Student: The target is the cadherin domain of human Cadherin-19: GWVWNQFFVPEEMNTTSHHIGQLRSDLDNGNNSFQYKLLGAGAGSTFIIDERTGDIYAIQKLDREERSLYILRAQVIDIATGRAVEPESEFVIKVSDINDNEPKF

The starting antibody Fv is: VH: EVQLVESGGDLVKPGGSLKLSCAASGFTFDIPHMSWVRQTPDKRLEWVATIITILNLKYYPDSVKGRFTISRDNAKNTLYLQMSSLKSEDSAMYYCARLQQGKGNQLHYWGQGTLVTVSA VL: DIVMTQSPSSLTVTAGEKVTMSCTSSQSFLGDDDEDNEITWYQQKPGQPPKVLIYWASRRLSGVPDRFTGSGSGTDFTLTISSVQAEDLAVYYCQNLENSRYTFGGGTKLELK

Modelled complex:
């Protein structure tokens, strides 16, 4: 089955990339037999995935007022057979407000 | 201000090679996503290459895959397109382009282009 | 591979008229959801590179006049100019972006009488 946590990315980052987290099948032994794919709005442009590890990166500066939430889909395919290892699954990346990281009095 | 200036376009024979350059200024040349787009004489726009420096990803359409290579030199603030095995259908105005951070993934900044003509 | 088909290929209108042009994708981008499609509309005037008007199918870029409206979802998208002005003489392109691959429509040339 799929193993993942809810993903958050801060808006208005001053970095060119930001590691968000990892999509992973619990069947993945780390032997590079699987290929992870990211689909949906922002896939392959705002967010990219390492096809071998399932690690996800944001490569676009995000603006919560323009778009606060991305709904994407995940696939994992067995490279040798070309068949899906898990059912395609929907997941969400939420854009966090800058102020969520500031101390409060 | 963001500026993109292409150079290296020339008249070449079929089967020849060219290397195009895109000099960038007015921003920190660490933007992870940059592209080349060409406009053919009939005014059609065709994407030809994208580089994403994270994970060293390079993407091409089938029409140029294996013949064109996109690269960049961050120390020189320059994007490149190495073209080989050129064909007459590669004749076009070649633009470099980049997205505007924070406003989606559209190509907002374009140079004025460099002309490539492939003719016997 | 996605194909973007634009129609009509050209339009001739009188200044002040409403213009609508269409762009059809060979594939849907969002499965069941029809918001926030990766569709961009460009305007290209003679001798200039393309200029963005609309992103995400319906979002107007800052500085673009409000007479330009993008709409649509799924496979069918439109650009509307509510009252055409002389400065709107251009070719208009739609463009899809998916997985860092850009696909452009063939363009709609707008001419004034």
């Amino acid at each position: 089955g799929w193993v993942w946590n809810q993903f958050f990315v801060p808006e208005e980052m001053n970095t060119t990339s930001h590691h968000i987290g990892q999509l992973r099948s619990d069947l993945d032994n780390g032997n590079n037999s699987f290929q992870y794919k990211l689909l949906g709005a922002g896939a392959g442009s705002t967010f990219i995935i390492d096809e071998r590890t399932g690690d996800i990166y944001a490569i676009q500066k995000l603006d919560r007022e323009e778009r606060s939430l991305y709904i994407l889909r995940a696939q994992v395919i067995d490279i040798a057979t070309g068949r899906a290892v898990e059912p395609e699954s929907e997941f969400v990346i939420k854009v966090s407000d800058i102020n969520d990281n500031e101390p409060k009095f | 201000e963001v500026q993109l200036v292409e150079s290296g376009g020339d008249l070449v024979k079929p089967g020849g090679s060219l290397k195009l350059s895109c000099a960038a200024s007015g921003f920190t040349f660490d933007i992870p996503h940059m592209s080349w787009v060409r406009q053919t004489p009939d005014k059609r726009l065709e994407w030809v290459a994208t580089i994403i420096t994270i994970l060293n990803l390079k993407y091409y359409p089938d029409s140029v895959k294996g013949r064109f290579t996109i690269s960049r030199d961050n120390a020189k603030n320059t994007l490149y397109l190495q073209m080989s095995s050129l064909k007459s259908e590669d004749s076009a105005m070649y633009y470099c382009a980049r997205l505007q951070q924070g406003k989606g993934n559209q190509l907002h900044y374009w140079g004025q282009g460099t002309l490539v003509t492939v003719s016997a | 591979d996605i194909v973007m088909t634009q129609s009509p290929s050209s339009l001739t209108v009188t200044a002040g008229e409403k213009v609508t042009m269409s762009c059809t994708s060979s594939q849907s981008f969002l499965g069941d959801d029809d918001e926030d499609n990766e569709i961009t509309w460009y305007q290209q005037k003679p001798g200039q590179p393309p200029k963005v008007l609309i992103y995400w199918a319906s979002r107007r870029l800052s500085g673009v006049p409000d007479r330009f409206t993008g709409s649509g979802s799924g496979t069918d998208f439109t650009l509307t100019i509510s009252s055409v002005q002389a400065e709107d003489l251009a070719v208009y392109y739609c463009q899809n972006l998916e997985n860092s691959r850009y696909t452009f429509g063939g363009g709609t040339k707008l001419e004034l009488k």

Tutor: Every structure and binding outcome here is predicted by computation rather than measured.

Student: Numbering sequentially along each chain, with HC and LC marking the antibody's heavy and light chains and target residues left unprefixed, what does HC H108→D do?

Tutor: It is predicted to bind far worse. HC H108, in CDR-H3, has no stable target contact, and the variant cannot be placed reliably, so contacts don't explain the loss.

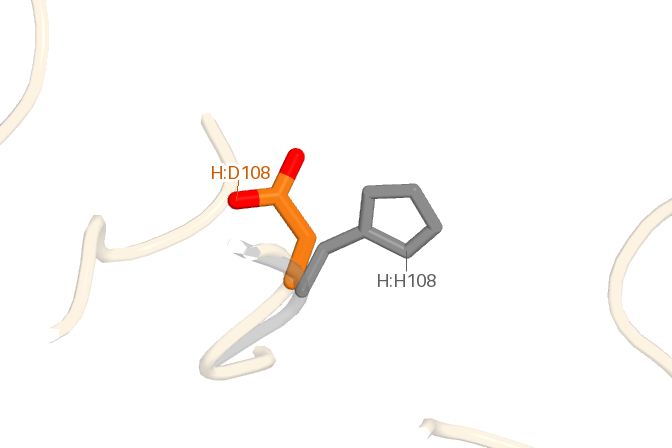
HC H108→D is overlaid on the parent pose, old side chain gray and new orange, with no target residue (otherwise blue) close enough to draw. Dashes in these pictures mark polar contacts in a single prediction; the discussion ignores those that don't recur across predictions.

Student: What about HC I52→K with LC L30→I?

Tutor: This scores far below the parent sequence, with no dependable pose. HC I52 in CDR-H2 rests against I48 and I59, while LC L30 makes no lasting contact. Putting a charge against those hydrophobic residues is the likelier cause, though neither mutation is tested alone.

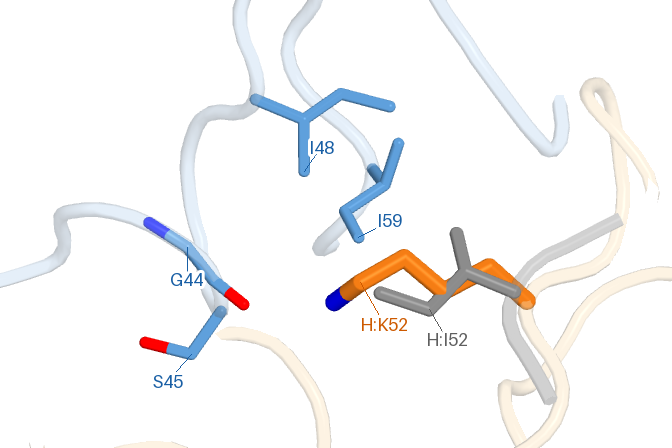
HC I52→K is overlaid on the parent pose beside G44, S45, I48 and I59.

Student: And LC D36→N?

Tutor: It scores about the same and is not kept. This CDR-L1 residue trades its salt bridge with R67 for a hydrogen bond, suggesting its charge is dispensable.

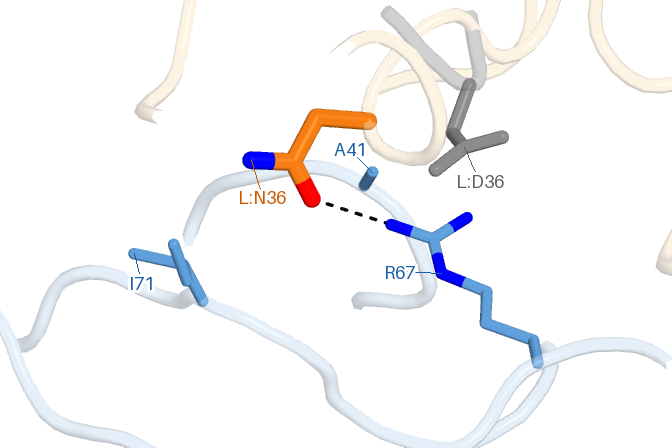
LC D36→N is shown with A41, R67 and I71.

Student: How does HC G102→N fare?

Tutor: Predicted binding is essentially unchanged, so glycine stays. Asparagine preserves this CDR-H3 position's backbone hydrogen bonds to Q60 and K61 and also reaches L62 and D63, without evident benefit.

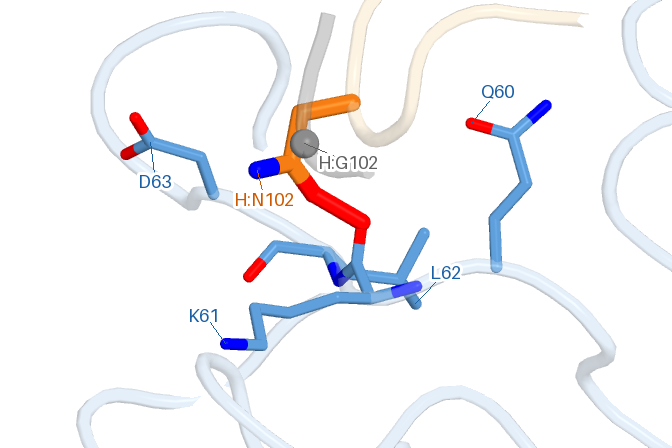
HC G102→N appears beside Q60, K61, L62 and D63.

Student: What happens with HC I54→W?

Tutor: The variant is predicted to bind worse. Isoleucine in CDR-H2 fits against S17, I48, Y57 and I59. Tryptophan instead lies against T16 and S17, hydrogen bonding to the latter, which apparently cannot make up for leaving the hydrophobic patch.

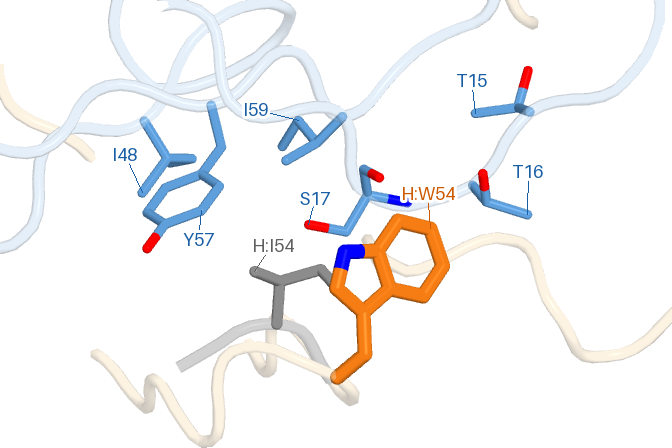
HC I54→W is shown with T16, S17, I48, Y57 and I59.

Student: And LC N99→Q?

Tutor: It scores above the parent sequence and replaces it. Asparagine in CDR-L3 only grazes L38, L39, A43 and G44, whereas glutamine settles against L39, plausibly because its extra methylene adds reach. LC Y55 also gains packing against E66.

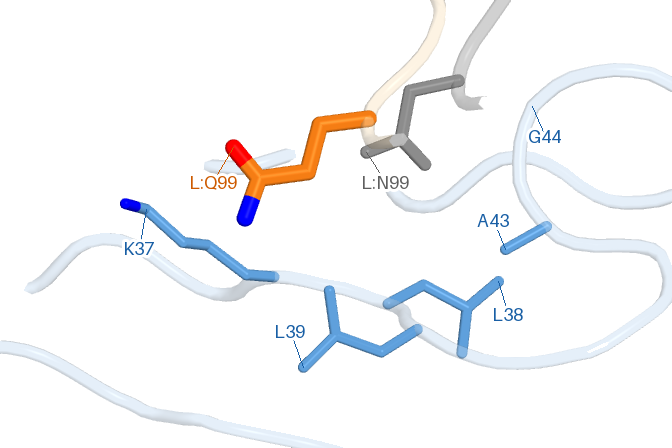
LC N99→Q appears near L38, L39, A43 and G44.

Student: What about HC H33→F with LC E35→A?

Tutor: The pair scores level with the parent sequence and is set aside. In CDR-H1, histidine's contact with I59 gives way to phenylalanine's with S45, while the CDR-L1 position loses its backbone hydrogen bond to R67.

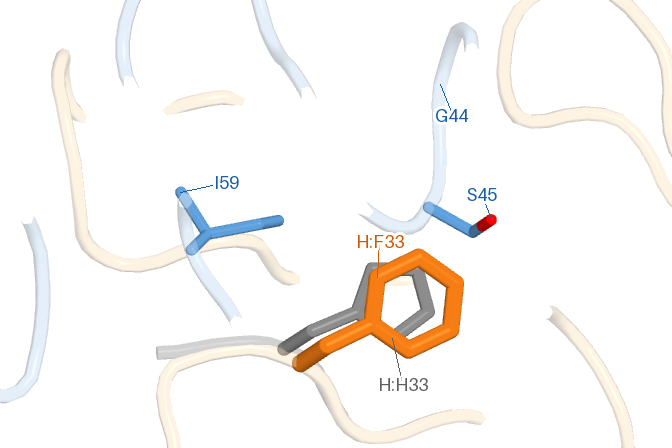
HC H33→F is shown with G44, S45 and I59.

Student: How about HC L55→Q, HC L57→D, LC E35→Q and LC R59→Y together?

Tutor: Predicted binding is far worse, and no reliable pose emerges. In the parent sequence, HC L55 lies against D50 and Y57, HC L57 brushes I48, LC E35 bonds to R67 through its backbone, and LC R59 forms a salt bridge with E66. Losing the leucine packing or the salt bridge could hurt, as could adding an acid near D50.

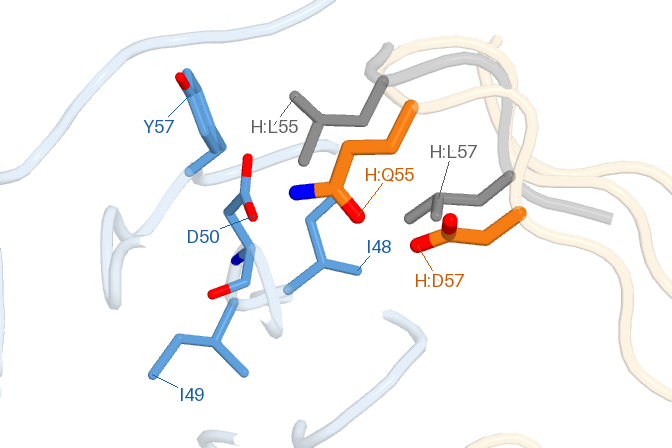
HC L55→Q and HC L57→D appear beside I48, I49, D50 and Y57.

Student: And HC D30→S, HC L55→N, HC L99→I and LC Q99→N?

Tutor: This variant falls far below the parent sequence and has no trustworthy pose. HC D30 only skims T16, but the others provide packing: HC L55 with D50 and Y57, HC L99 with S45 and Q60, and LC Q99 with L39. Undoing the earlier gain probably contributes, and a polar replacement for HC L55 is again a suspect.

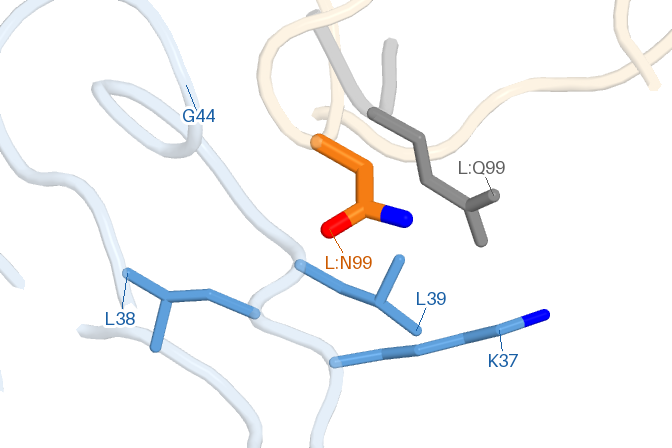
LC Q99→N is shown with K37, L38, L39 and G44.

Student: What do HC L57→Q and HC Q100→G do?

Tutor: Together they are predicted to bind better, and both enter the parent sequence. Where leucine brushes I48, glutamine hydrogen bonds to the backbone of I49 and E51 and leans on E51. HC Y59 also gains a bond to E51, although some contacts with I59 and K61 disappear. HC position 100 scarcely meets Q60 either way. An amide seems suited to that stretch of target backbone, but glycine may also help by reshaping CDR-H3.

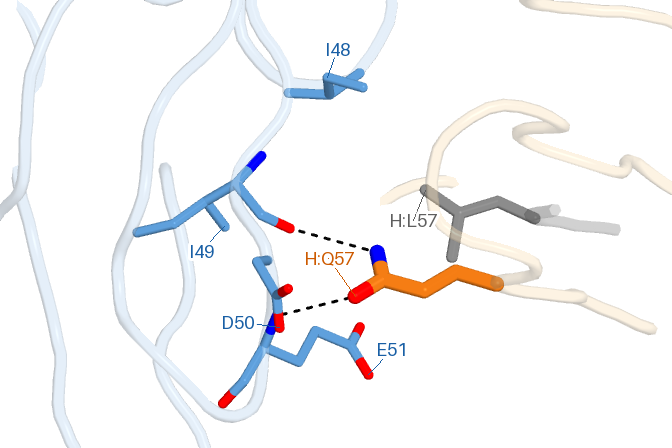
HC L57→Q appears with I48, I49, D50 and E51.

Student: What about HC M34→S, HC G102→Y, LC D33→S and LC E35→A?

Tutor: The combination scores above the parent sequence, and all four carry forward. HC Y102 keeps glycine's backbone bond to Q60, adds a hydrogen bond to E12 and rests against K61, as suits a ring with a polar tip. HC position 34 has no stable contact before or after, LC position 33 shifts a glancing contact from R67 to I71, and LC A35 loses the bond to R67. Elsewhere, HC F29 gains contact with K61, HC H33 bonds to G44 and HC G100 to Q60. Tyrosine is a tempting explanation, but no variant isolates it.

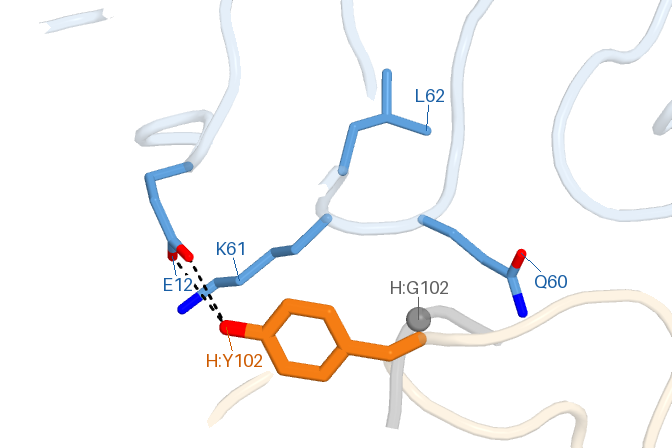
HC G102→Y is shown with E12, Q60, K61 and L62.

Student: And LC D36→E?

Tutor: The prediction hardly moves, so aspartate stays. It bonds to the A41 backbone and pairs with R67, while the longer glutamate holds neither contact. The contacts don't explain why that costs so little.

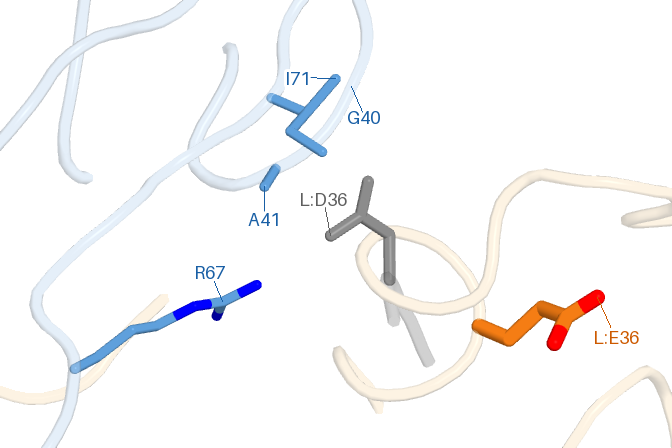
LC D36→E appears near G40, A41, R67 and I71.

Student: How do HC P32→G and HC K103→D fare?

Tutor: They are predicted to bind worse. Glycine gives up most of proline's packing against I59 in CDR-H1. Aspartate loses the CDR-H3 salt bridge with E66 and bonds instead to T46, Y70 and the K61 backbone. Either the lost packing or the reversed charge could be responsible.

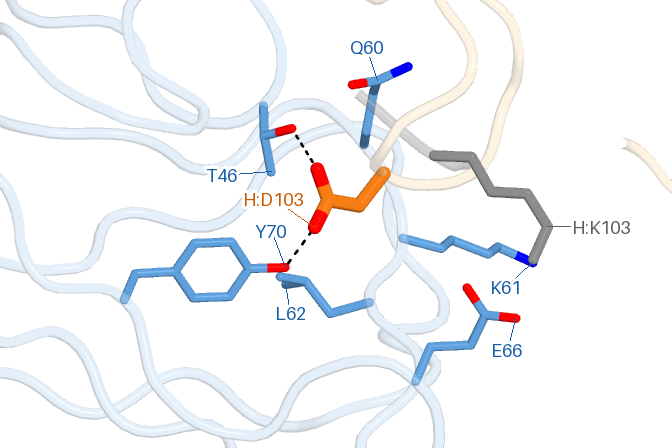
HC K103→D is shown with T46, K61, E66 and Y70.

Student: What about HC P32→F alone?

Tutor: It scores below the parent sequence. Phenylalanine keeps the I59 contact and adds T16 and S17, but HC F29 loses K61 and HC Y102 loses its bond to E12. The bulky ring may displace its neighbors.

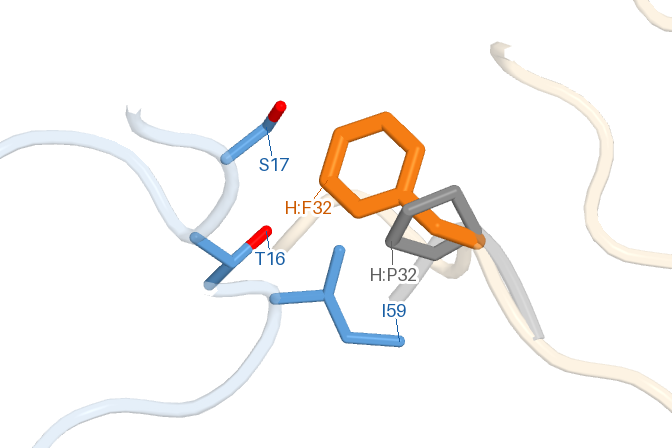
HC P32→F appears beside T16, S17 and I59.

Student: And HC F29→N with LC S33→D?

Tutor: Predicted binding is similar, and neither is kept. Phenylalanine's packing against T15, T16 and K61 dwindles to faint contact, and LC position 33 stops grazing I71. Neither interaction seems essential.

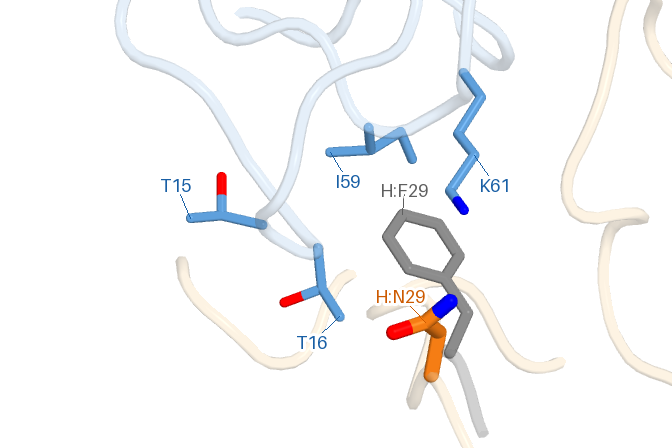
HC F29→N is shown with T15, T16, I59 and K61.

Student: What does LC L97→F do?

Tutor: It scores on a par with the parent sequence, so leucine remains. Both side chains cover G44 and S45 from CDR-L3, and the larger ring finds no new partner while some HC packing is lost.

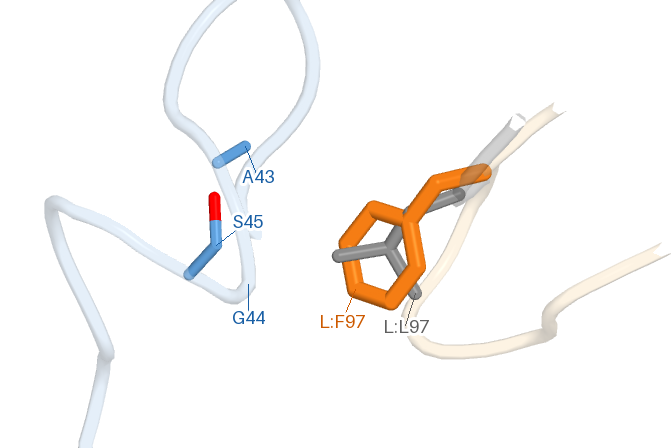
LC L97→F appears with A43, G44 and S45.

Student: How about HC G104→H with LC Y55→F?

Tutor: This variant is predicted to bind worse. Histidine retains glycine's backbone bond to Q60, but at the LC framework position, phenylalanine loses tyrosine's hydrogen bond and most of its packing with E66. The missing hydroxyl is a plausible cause, though added bulk in CDR-H3 may matter too.

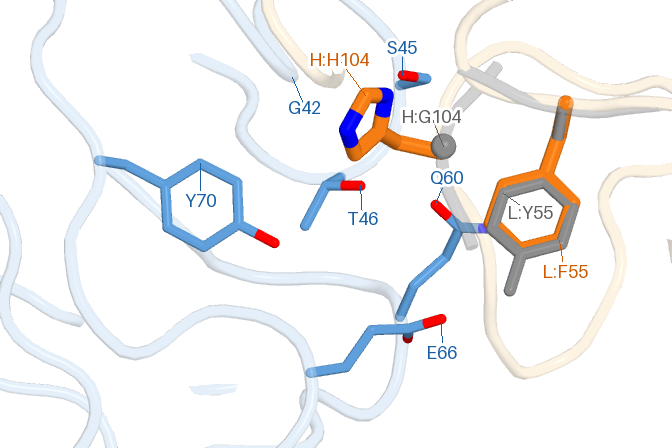
HC G104→H and LC Y55→F are shown with S45, T46, Q60, E66 and Y70.

Student: Which design comes out best overall?

Tutor: The one carrying HC M34→S, HC L57→Q, HC Q100→G, HC G102→Y, LC D33→S, LC E35→A and LC N99→Q. It is predicted to bind far better than the start, with a confidently modelled interface. Its sequence is: VH: EVQLVESGGDLVKPGGSLKLSCAASGFTFDIPHSSWVRQTPDKRLEWVATIITILNQKYYPDSVKGRFTISRDNAKNTLYLQMSSLKSEDSAMYYCARLGQYKGNQLHYWGQGTLVTVSA VL: DIVMTQSPSSLTVTAGEKVTMSCTSSQSFLGDSDADNEITWYQQKPGQPPKVLIYWASRRLSGVPDRFTGSGSGTDFTLTISSVQAEDLAVYYCQNLEQSRYTFGGGTKLELK

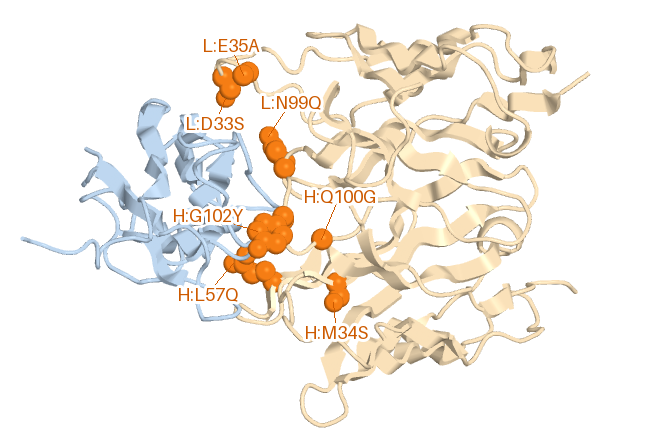
The final complex has the target in pale blue and the antibody in pale orange, with mutated side chains as orange spheres.

Student: So what does this target want from a binder?

Tutor: The predictions favor aliphatic side chains at HC I52, HC I54 and HC L55 over the patch around I48 and Y57, with compact HC P32 against I59. Beside them, HC Q57 and HC Y59 supply hydrogen bonds around E51. CDR-H3 holds Q60 and K61 largely through its backbone, while HC Y102 reaches E12. The acidic E66 is best served by positive HC K103 and LC R59 plus the hydroxyl of LC Y55, with aromatic LC W56 spanning E66 and R67. At LC position 99, glutamine is favored over asparagine for reaching L39.

The predictions tolerate the substitutions tried at LC D36 and LC L97, but disfavor large rings at HC positions 32 and 54 and aspartate at HC position 108. Less certainly, since these mutations come in combinations, they advise against a charge at HC position 52, a polar residue at HC position 55, and removing the partners of E66.